Target, the ribosomal processing cysteine protease Prp from Bacillales: MVTVQVTRDTIGQWIRQVSISGHALYDDYGKDIVCAAVSSVSINILNAIETLLDVSLEMEEGEDSIVARVPDMEEPNRAEHVQLLMETLVYSLNAIAKEYPSFVSVRES

Starting design, an 86-residue minibinder: SSSSSEDLYDFLSEFFGDDAEELVEVLEERRGGDFLEELAEAAEDEGREAVVAAIVNVVYQADKTGNELALEAALNSLEFFLERLS

Predicted starting complex, target first:
Amino acid sequence: MVTVQVTRDTIGQWIRQVSISGHALYDDYGKDIVCAAVSSVSINILNAIETLLDVSLEMEEGEDSIVARVPDMEEPNRAEHVQLLMETLVYSLNAIAKEYPSFVSVRES
Amino acid sequence: SSSSSEDLYDFLSEFFGDDAEELVEVLEERRGGDFLEELAEAAEDEGREAVVAAIVNVVYQADKTGNELALEAALNSLEFFLERLS
Repeated sequence: MVTVQVTRDTIGQWIRQVSISGHALYDDYGKDIVCAAVSSVSINILNAIETLLDVSLEMEEGEDSIVARVPDMEEPNRAEHVQLLMETLVYSLNAIAKEYPSFVSVRES
Repeated sequence: SSSSSEDLYDFLSEFFGDDAEELVEVLEERRGGDFLEELAEAAEDEGREAVVAAIVNVVYQADKTGNELALEAALNSLEFFLERLS
């Protein structure tokens, strides 16, 4: 199962961190469309934040995991756009989890 | 506006070059002309060009994988994004 952990600030407004770990195990490796879709959406949105919004996310990568942390930003428009893309990521992962609830789980903290 | 498709194409060409034609075709085929107009309007707002290009890039990259679930997730992401941007 893929586990997605969403960490927000104290009042639950801003996403501070998204953690994605595990394997869907929907199909054999190389054929697992659920695992591939989670990876595609996650990597592409996170890369877009860095390359097109010019924001350096704090990234930690393990063998079966990635953690992306949003840095503090002083410019309000950029901060809002990064948050919109992070909310979009969480929305997309939730949509996959709704379709494949035995293989993907999204948790808030 | 009837010129929104040309404006969207010009916008996408600035970010994606020759790939802009494929992006417009995918977006129109999968979501229709009304969606393209919404996207063009979002891209016209000052200060939003980069973030709109960022989320369109997610669709472009997902389409290149050939994974239908990834492409639908990316398209749903773009719809959600446009709804929240306004």

The site was a largely helical face of Prp. One stretch, from I33 to L53, adjoined another from H81 to Y100, and together they presented nonpolar side chains interspersed with polar ones such as N44 and S92. The binder lay against this face with its fourth and fifth helices. All structures and binding outcomes described here came from computation, and none was measured.

## Variant 1: A50L, A54V

Two alanines of binder helix 4, both resting on target L52, were enlarged by A50L and A54V. Computed binding went down. V54 reached target A48 as well as L52, but L50 only grazed L52, and binder V51 lost target L85. The added bulk may have unsettled the helix.

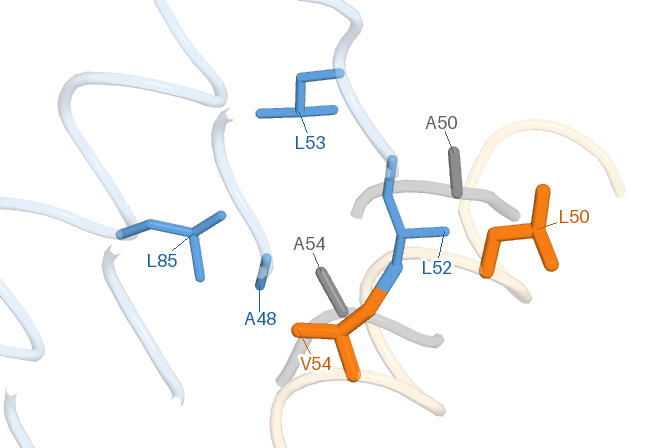
A54V and A50L near target A48, L52, L53 and L85, with old side chains gray, new ones orange and target residues blue. Each close-up shows one of several predicted models, with close polar atoms joined by dashes; the text goes by what most predictions agree on, which may be fewer bonds.

## Variant 2: T65L, N67L, S77H

T65L altered a helix 4 residue that brushed target S40. N67L replaced a loop residue hydrogen-bonded to the backbone of target I33, and S77H a helix 5 serine bonded to target S92. The predicted loss was large. The binder could no longer be placed with confidence, leaving no contacts to interpret. Crowding by the histidine was one possible cause.

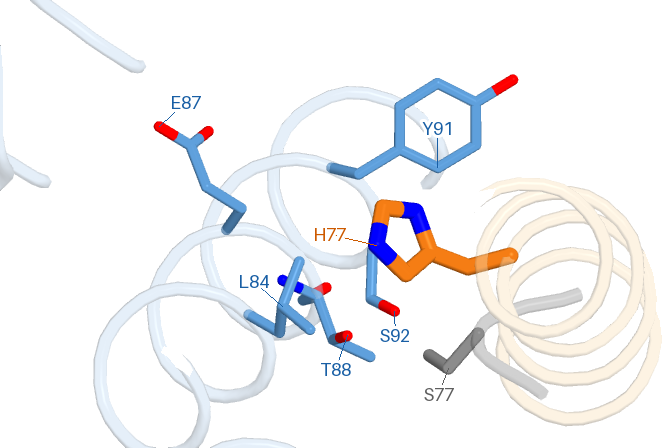
S77H beside target T88, Y91 and S92.

## Variant 3: V51T, Q61N, L69I

This variant combined V51T and Q61N in helix 4 with L69I in helix 5. V51 had touched target L53, H81 and L85; Q61, target N44; and L69, target V34, A37 and Y100. Computed binding stayed about level, and the starting design was retained. T51 and N61 formed hydrogen bonds to target H81 and N44, respectively, and I69 added target I33. The new bonds may only have repaid the cost of removing polar groups from water.

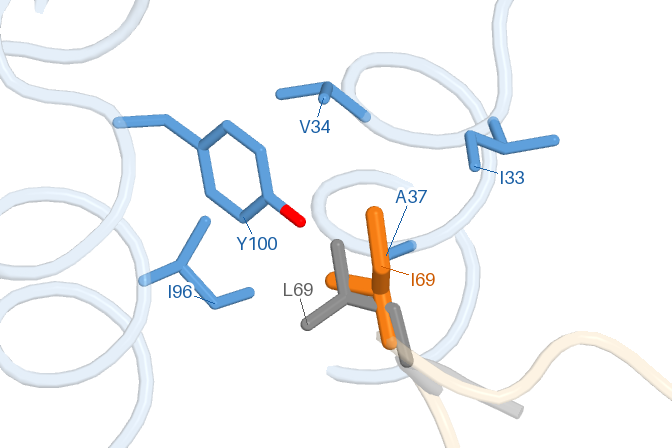
L69I among target I33, V34, A37 and Y100.

## Variant 4: A50W, A53F

A50W and A53F put aromatic rings on helix 4, where A50 had rested on target L52 and A53 had skimmed it. The result was a predicted loss. Both rings met that leucine, but binder V51 again parted from target L85, suggesting that bulk here came at the expense of neighboring packing.

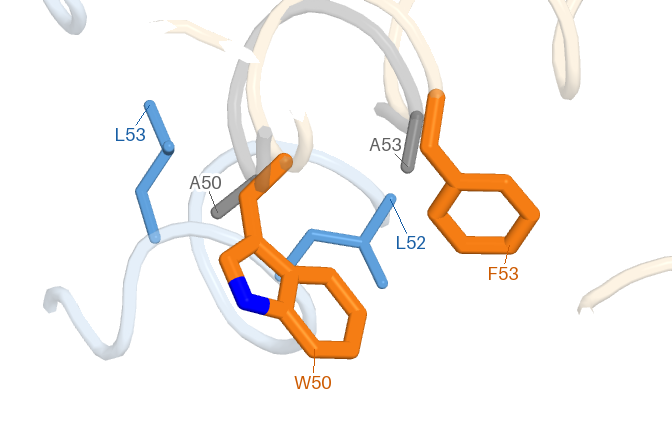
A50W and A53F next to target L52 and L53.

## Variant 5: F80K

In helix 5, F80K replaced a ring that lay against target E87, T88 and Y91. Computed binding went down sharply. The lysine kept only Y91 and formed no salt bridge with E87, while binder L85 lost target L84. A flexible, charged chain apparently could not replace the broad nonpolar face of phenylalanine.

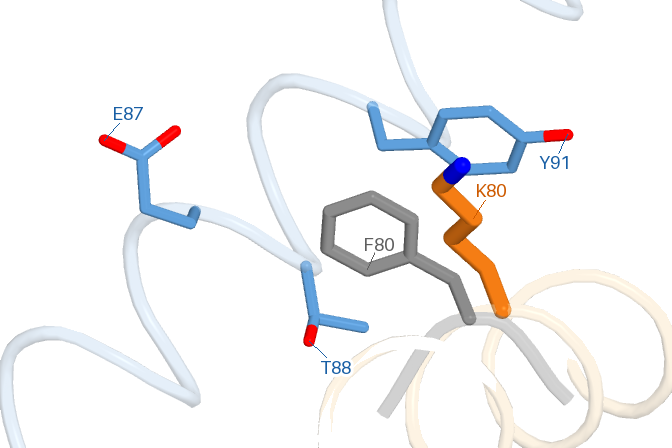
F80K with target E87, T88 and Y91.

## Variant 6: A50E, V58I, L85H

A50E and V58I changed helix 4, where A50 had met target L52 and V58 had met target N44 and I45. L85H changed a helix 5 neighbor of target L84. Together they gave a predicted loss. I58 kept target I45 but not N44, and E50 made only glancing contact. H85 stayed on target L84, but binder V51 and F81 lost target L85. The interface seemed looser, though no single mutation could be blamed.

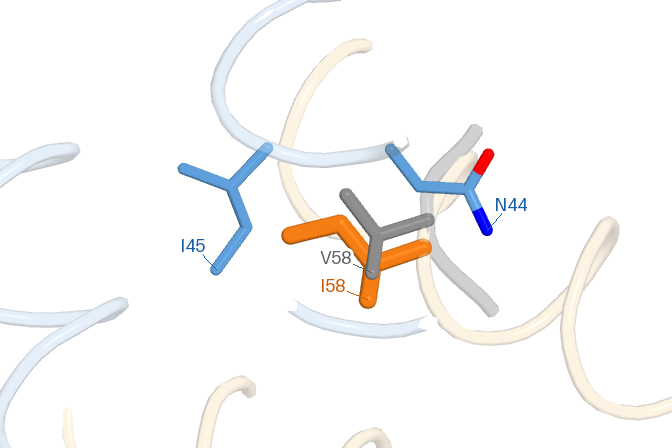
V58I beside target N44 and I45.

## Variant 7: F80V, L85M

F80V shortened the side chain covering target E87, T88 and Y91, and L85M replaced the leucine touching target L84. Computed binding went down. V80 reached only target Y91, and M85 found no lasting partner. Reduced coverage by helix 5 was the likely cause.

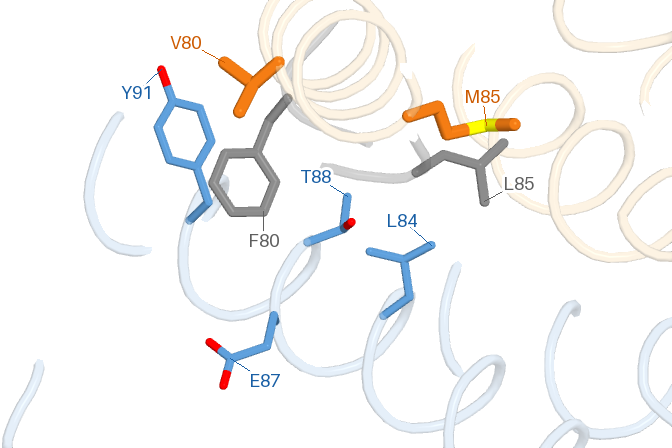
F80V and L85M opposite target L84, E87, T88 and Y91.

## Variant 8: A50L, N67Q, F81V

A50L was paired with N67Q and F81V. A50 had touched target L52, N67 had bonded to the backbone of target I33, and F81, in helix 5, had leaned on target L84 and L85. A large predicted gain made this the best design so far, and all three mutations were carried forward.

V81 settled against target L84 and T88, while L50 and Q67 made only slight contact. The loop hydrogen bond disappeared, and binder L69 reached target I33. The smaller valine may have let helix 5 sit more comfortably, but its contribution was not isolated.

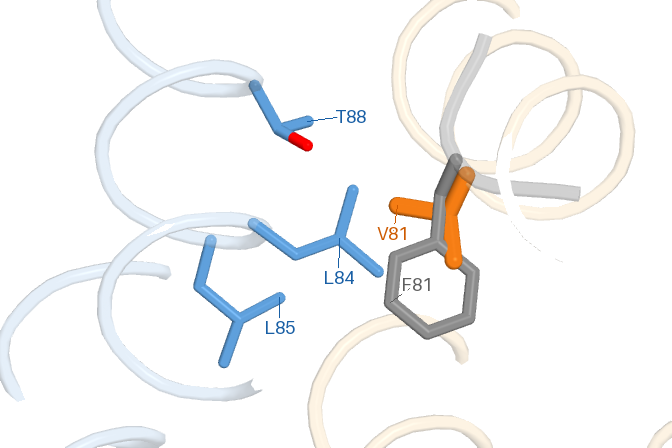
F81V near target L84, L85 and T88.

## Variant 9: F80V

On the new background, F80V alone removed the ring lying across target E87, T88 and Y91. Computed binding went down steeply. The valine retained only Y91, and binder V81 also lost target T88. New interactions elsewhere, including a salt bridge from binder R48 to target E80, evidently did not compensate.

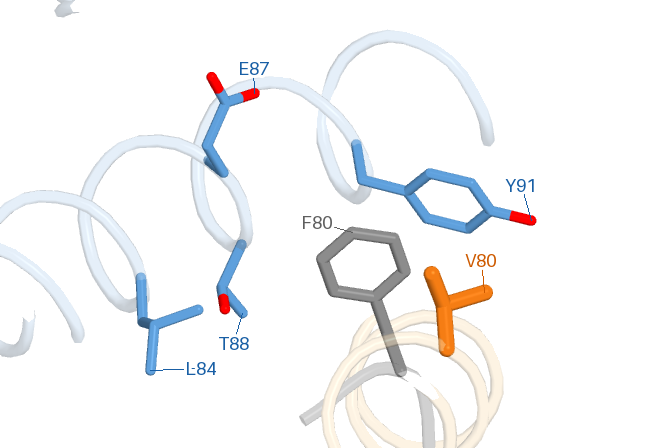
F80V facing target E87, T88 and Y91.

## Variant 10: F80I

F80I placed a somewhat larger aliphatic residue where phenylalanine had spanned target E87, T88 and Y91. It brought a large predicted loss. Isoleucine, like valine and lysine, touched only Y91. Hydrophobicity alone thus seemed insufficient without the reach and flat shape of the ring.

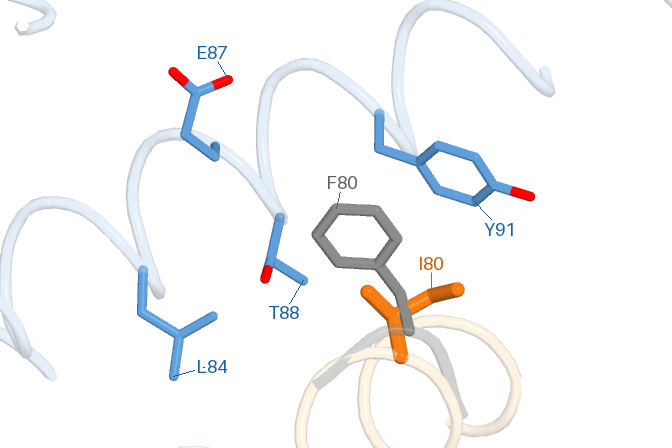
F80I alongside target E87, T88 and Y91.

## Variant 11: V58M

V58M lengthened the helix 4 residue seated on target N44 and I45. Computed binding went down. Methionine kept those partners and added target V41, while contacts shifted elsewhere: binder A54 moved from target L52 to L85, and binder V81 lost target L84. With gains and losses mixed, the contacts offered no clear explanation.

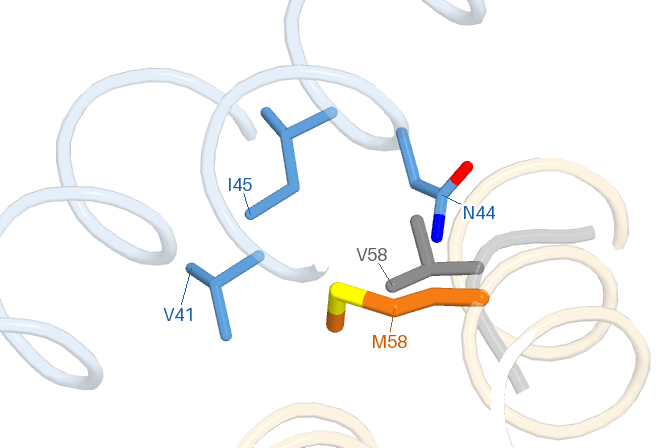
V58M with target V41, N44 and I45.

## Variant 12: V51I, Q61L

In helix 4, V51I enlarged the residue against target H81 and L85, and Q61L removed the amide beside target N44. A large predicted loss followed. I51 added target L84, which binder V81 lost, and L61 remained against target N44. Leucine may have covered that polar group without satisfying it, or isoleucine may have crowded its neighbors.

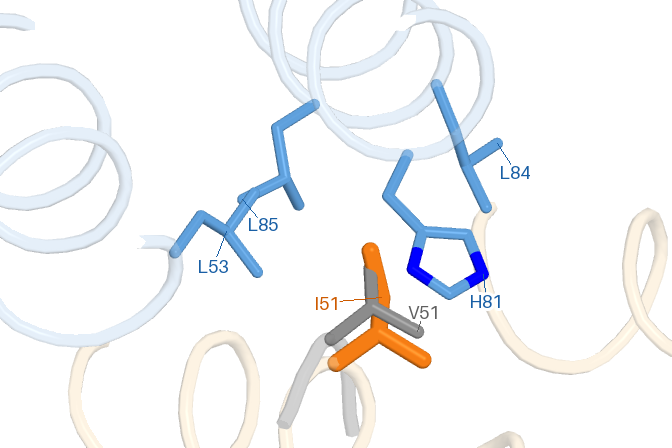
V51I amid target L53, H81, L84 and L85.

## Variant 13: S77G

S77G removed the helix 5 side chain that hydrogen-bonded to target S92. Computed binding went up, and the variant became the best design so far. G77 scarcely met target T88 and S92, but binder I55 gained target T88, binder A70 regained target A37, and the backbone of binder G47 bonded to target H81. Glycine usually destabilizes a helix, yet here the freed space may have allowed a closer fit worth more than the serine's bond.

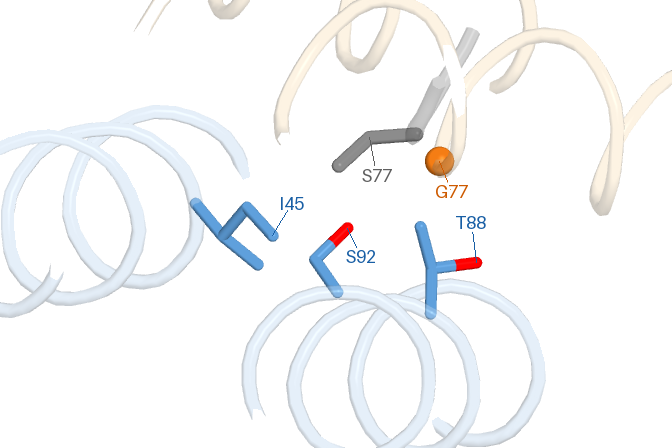
S77G near target I45, T88 and S92.

## Variant 14: L85W

L85W introduced a large ring near the end of helix 5, where leucine had touched target L84. Computed binding was essentially unchanged, and the mutation was not kept. Tryptophan met the same residue, and added contacts along helix 4 brought no evident benefit. The position probably lay too near the rim for extra size to help.

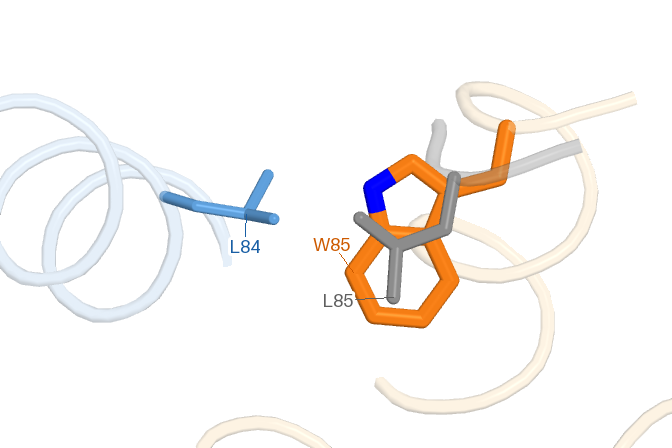
L85W beside target L84.

## Variant 15: L50Q

L50Q put a polar amide in place of a helix 4 leucine that only skimmed target L52 and L53. There was neither a predicted gain nor a loss, so leucine stayed. Glutamine made equally faint contact, although the bond from binder G47 to target H81 disappeared. Leucine at binder position 50 therefore seemed dispensable.

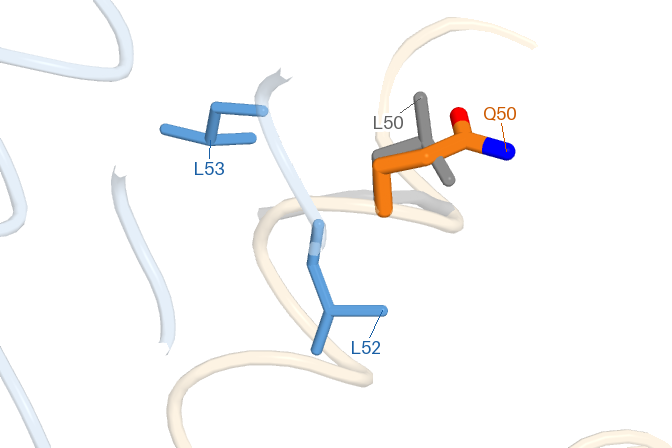
L50Q next to target L52 and L53.

## Variant 16: G47E, R48Y

G47E changed the loop residue whose backbone bonded to target H81, and R48Y changed the adjacent helix 4 residue, which merely brushed that histidine. The pair gave a predicted gain and was kept in the best design so far.

Y48 hydrogen-bonded to target E80 and lay against E80, H81 and L84, while binder V81 and R84 left target L84. E47 preserved the backbone bond but brought its negative charge near target E80. The tyrosine, combining a ring with a hydroxyl, was the likelier source of the gain, though neither mutation was tested alone.

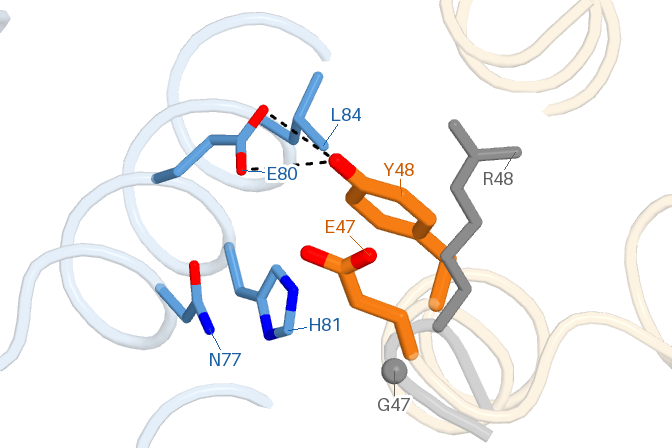
R48Y and G47E by target N77, E80, H81 and L84.

## Variant 17: E47Q, A54W, A74T

E47Q neutralized the loop charge near target E80. A54W enlarged a helix 4 residue touching target L85, and A74T a helix 5 residue grazing target V41. Computed binding went down by a wide margin. Q47 kept the backbone bond, W54 met target A48, T51 and L52, and T74 pressed on target V41. However, binder I55 lost target I45 and binder Q61 lost target N44, suggesting that added bulk had displaced the middle of helix 4.

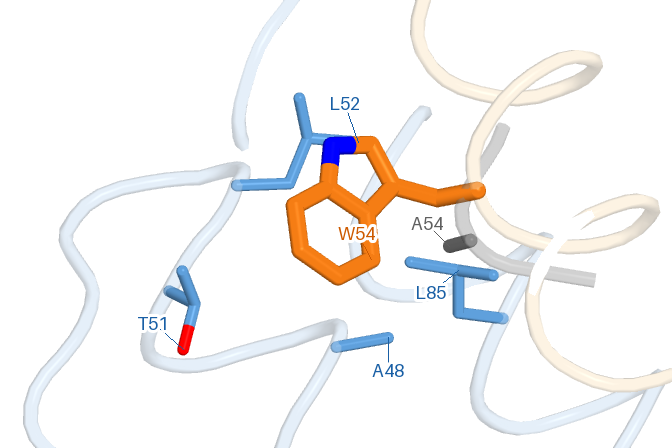
A54W among target A48, T51, L52 and L85.

## The resulting design

Variant 16 was the best overall, with a large predicted gain over the start and a confidently modelled interface. It carried G47E, R48Y, A50L, N67Q, S77G and F81V.

Its sequence: SSSSSEDLYDFLSEFFGDDAEELVEVLEERRGGDFLEELAEAAEDEEYELVVAAIVNVVYQADKTGQELALEAALNGLEFVLERLS

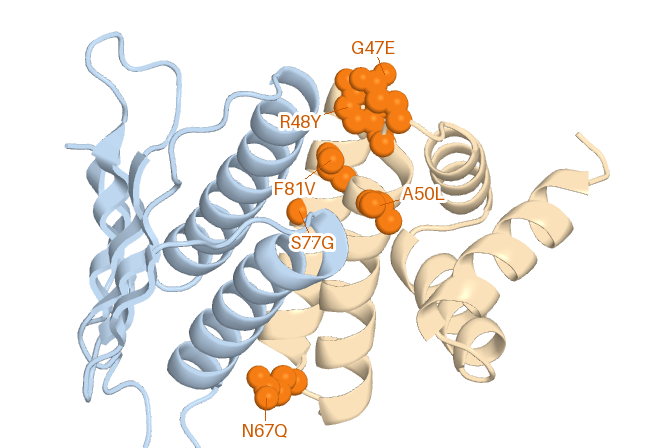
The whole final complex, with the target pale blue, the binder pale orange and side chains that differ from the start as orange spheres.

## What the predictions favored

The clearest preference was for phenylalanine at binder position 80, spanning target E87, T88 and Y91. Nearby, the predictions favored leaving room: glycine at binder position 77 and, less certainly, valine at 81. Tyrosine at binder position 48 appeared to suit the partly polar patch of target E80, H81 and L84.

Compact nonpolar residues carried most of the remaining modelled interface. Binder V51, A54, I55 and V58 covered the surface around target I45 and L85, while binder L69, A70 and A73 covered that around target A37 and I96. An amide at binder position 61 seemed a suitable neighbor for target N44, and binder positions 50 and 85 tolerated some change.

The predictions disfavored lysine or branched aliphatic residues at binder position 80 and methionine at 58. Combined mutations also argued against enlarging binder A54 or pairing V51I with Q61L. Extra contacts and hydrogen bonds did not by themselves raise computed binding, and the favored side chains appeared to be those that let both helices fit the target together.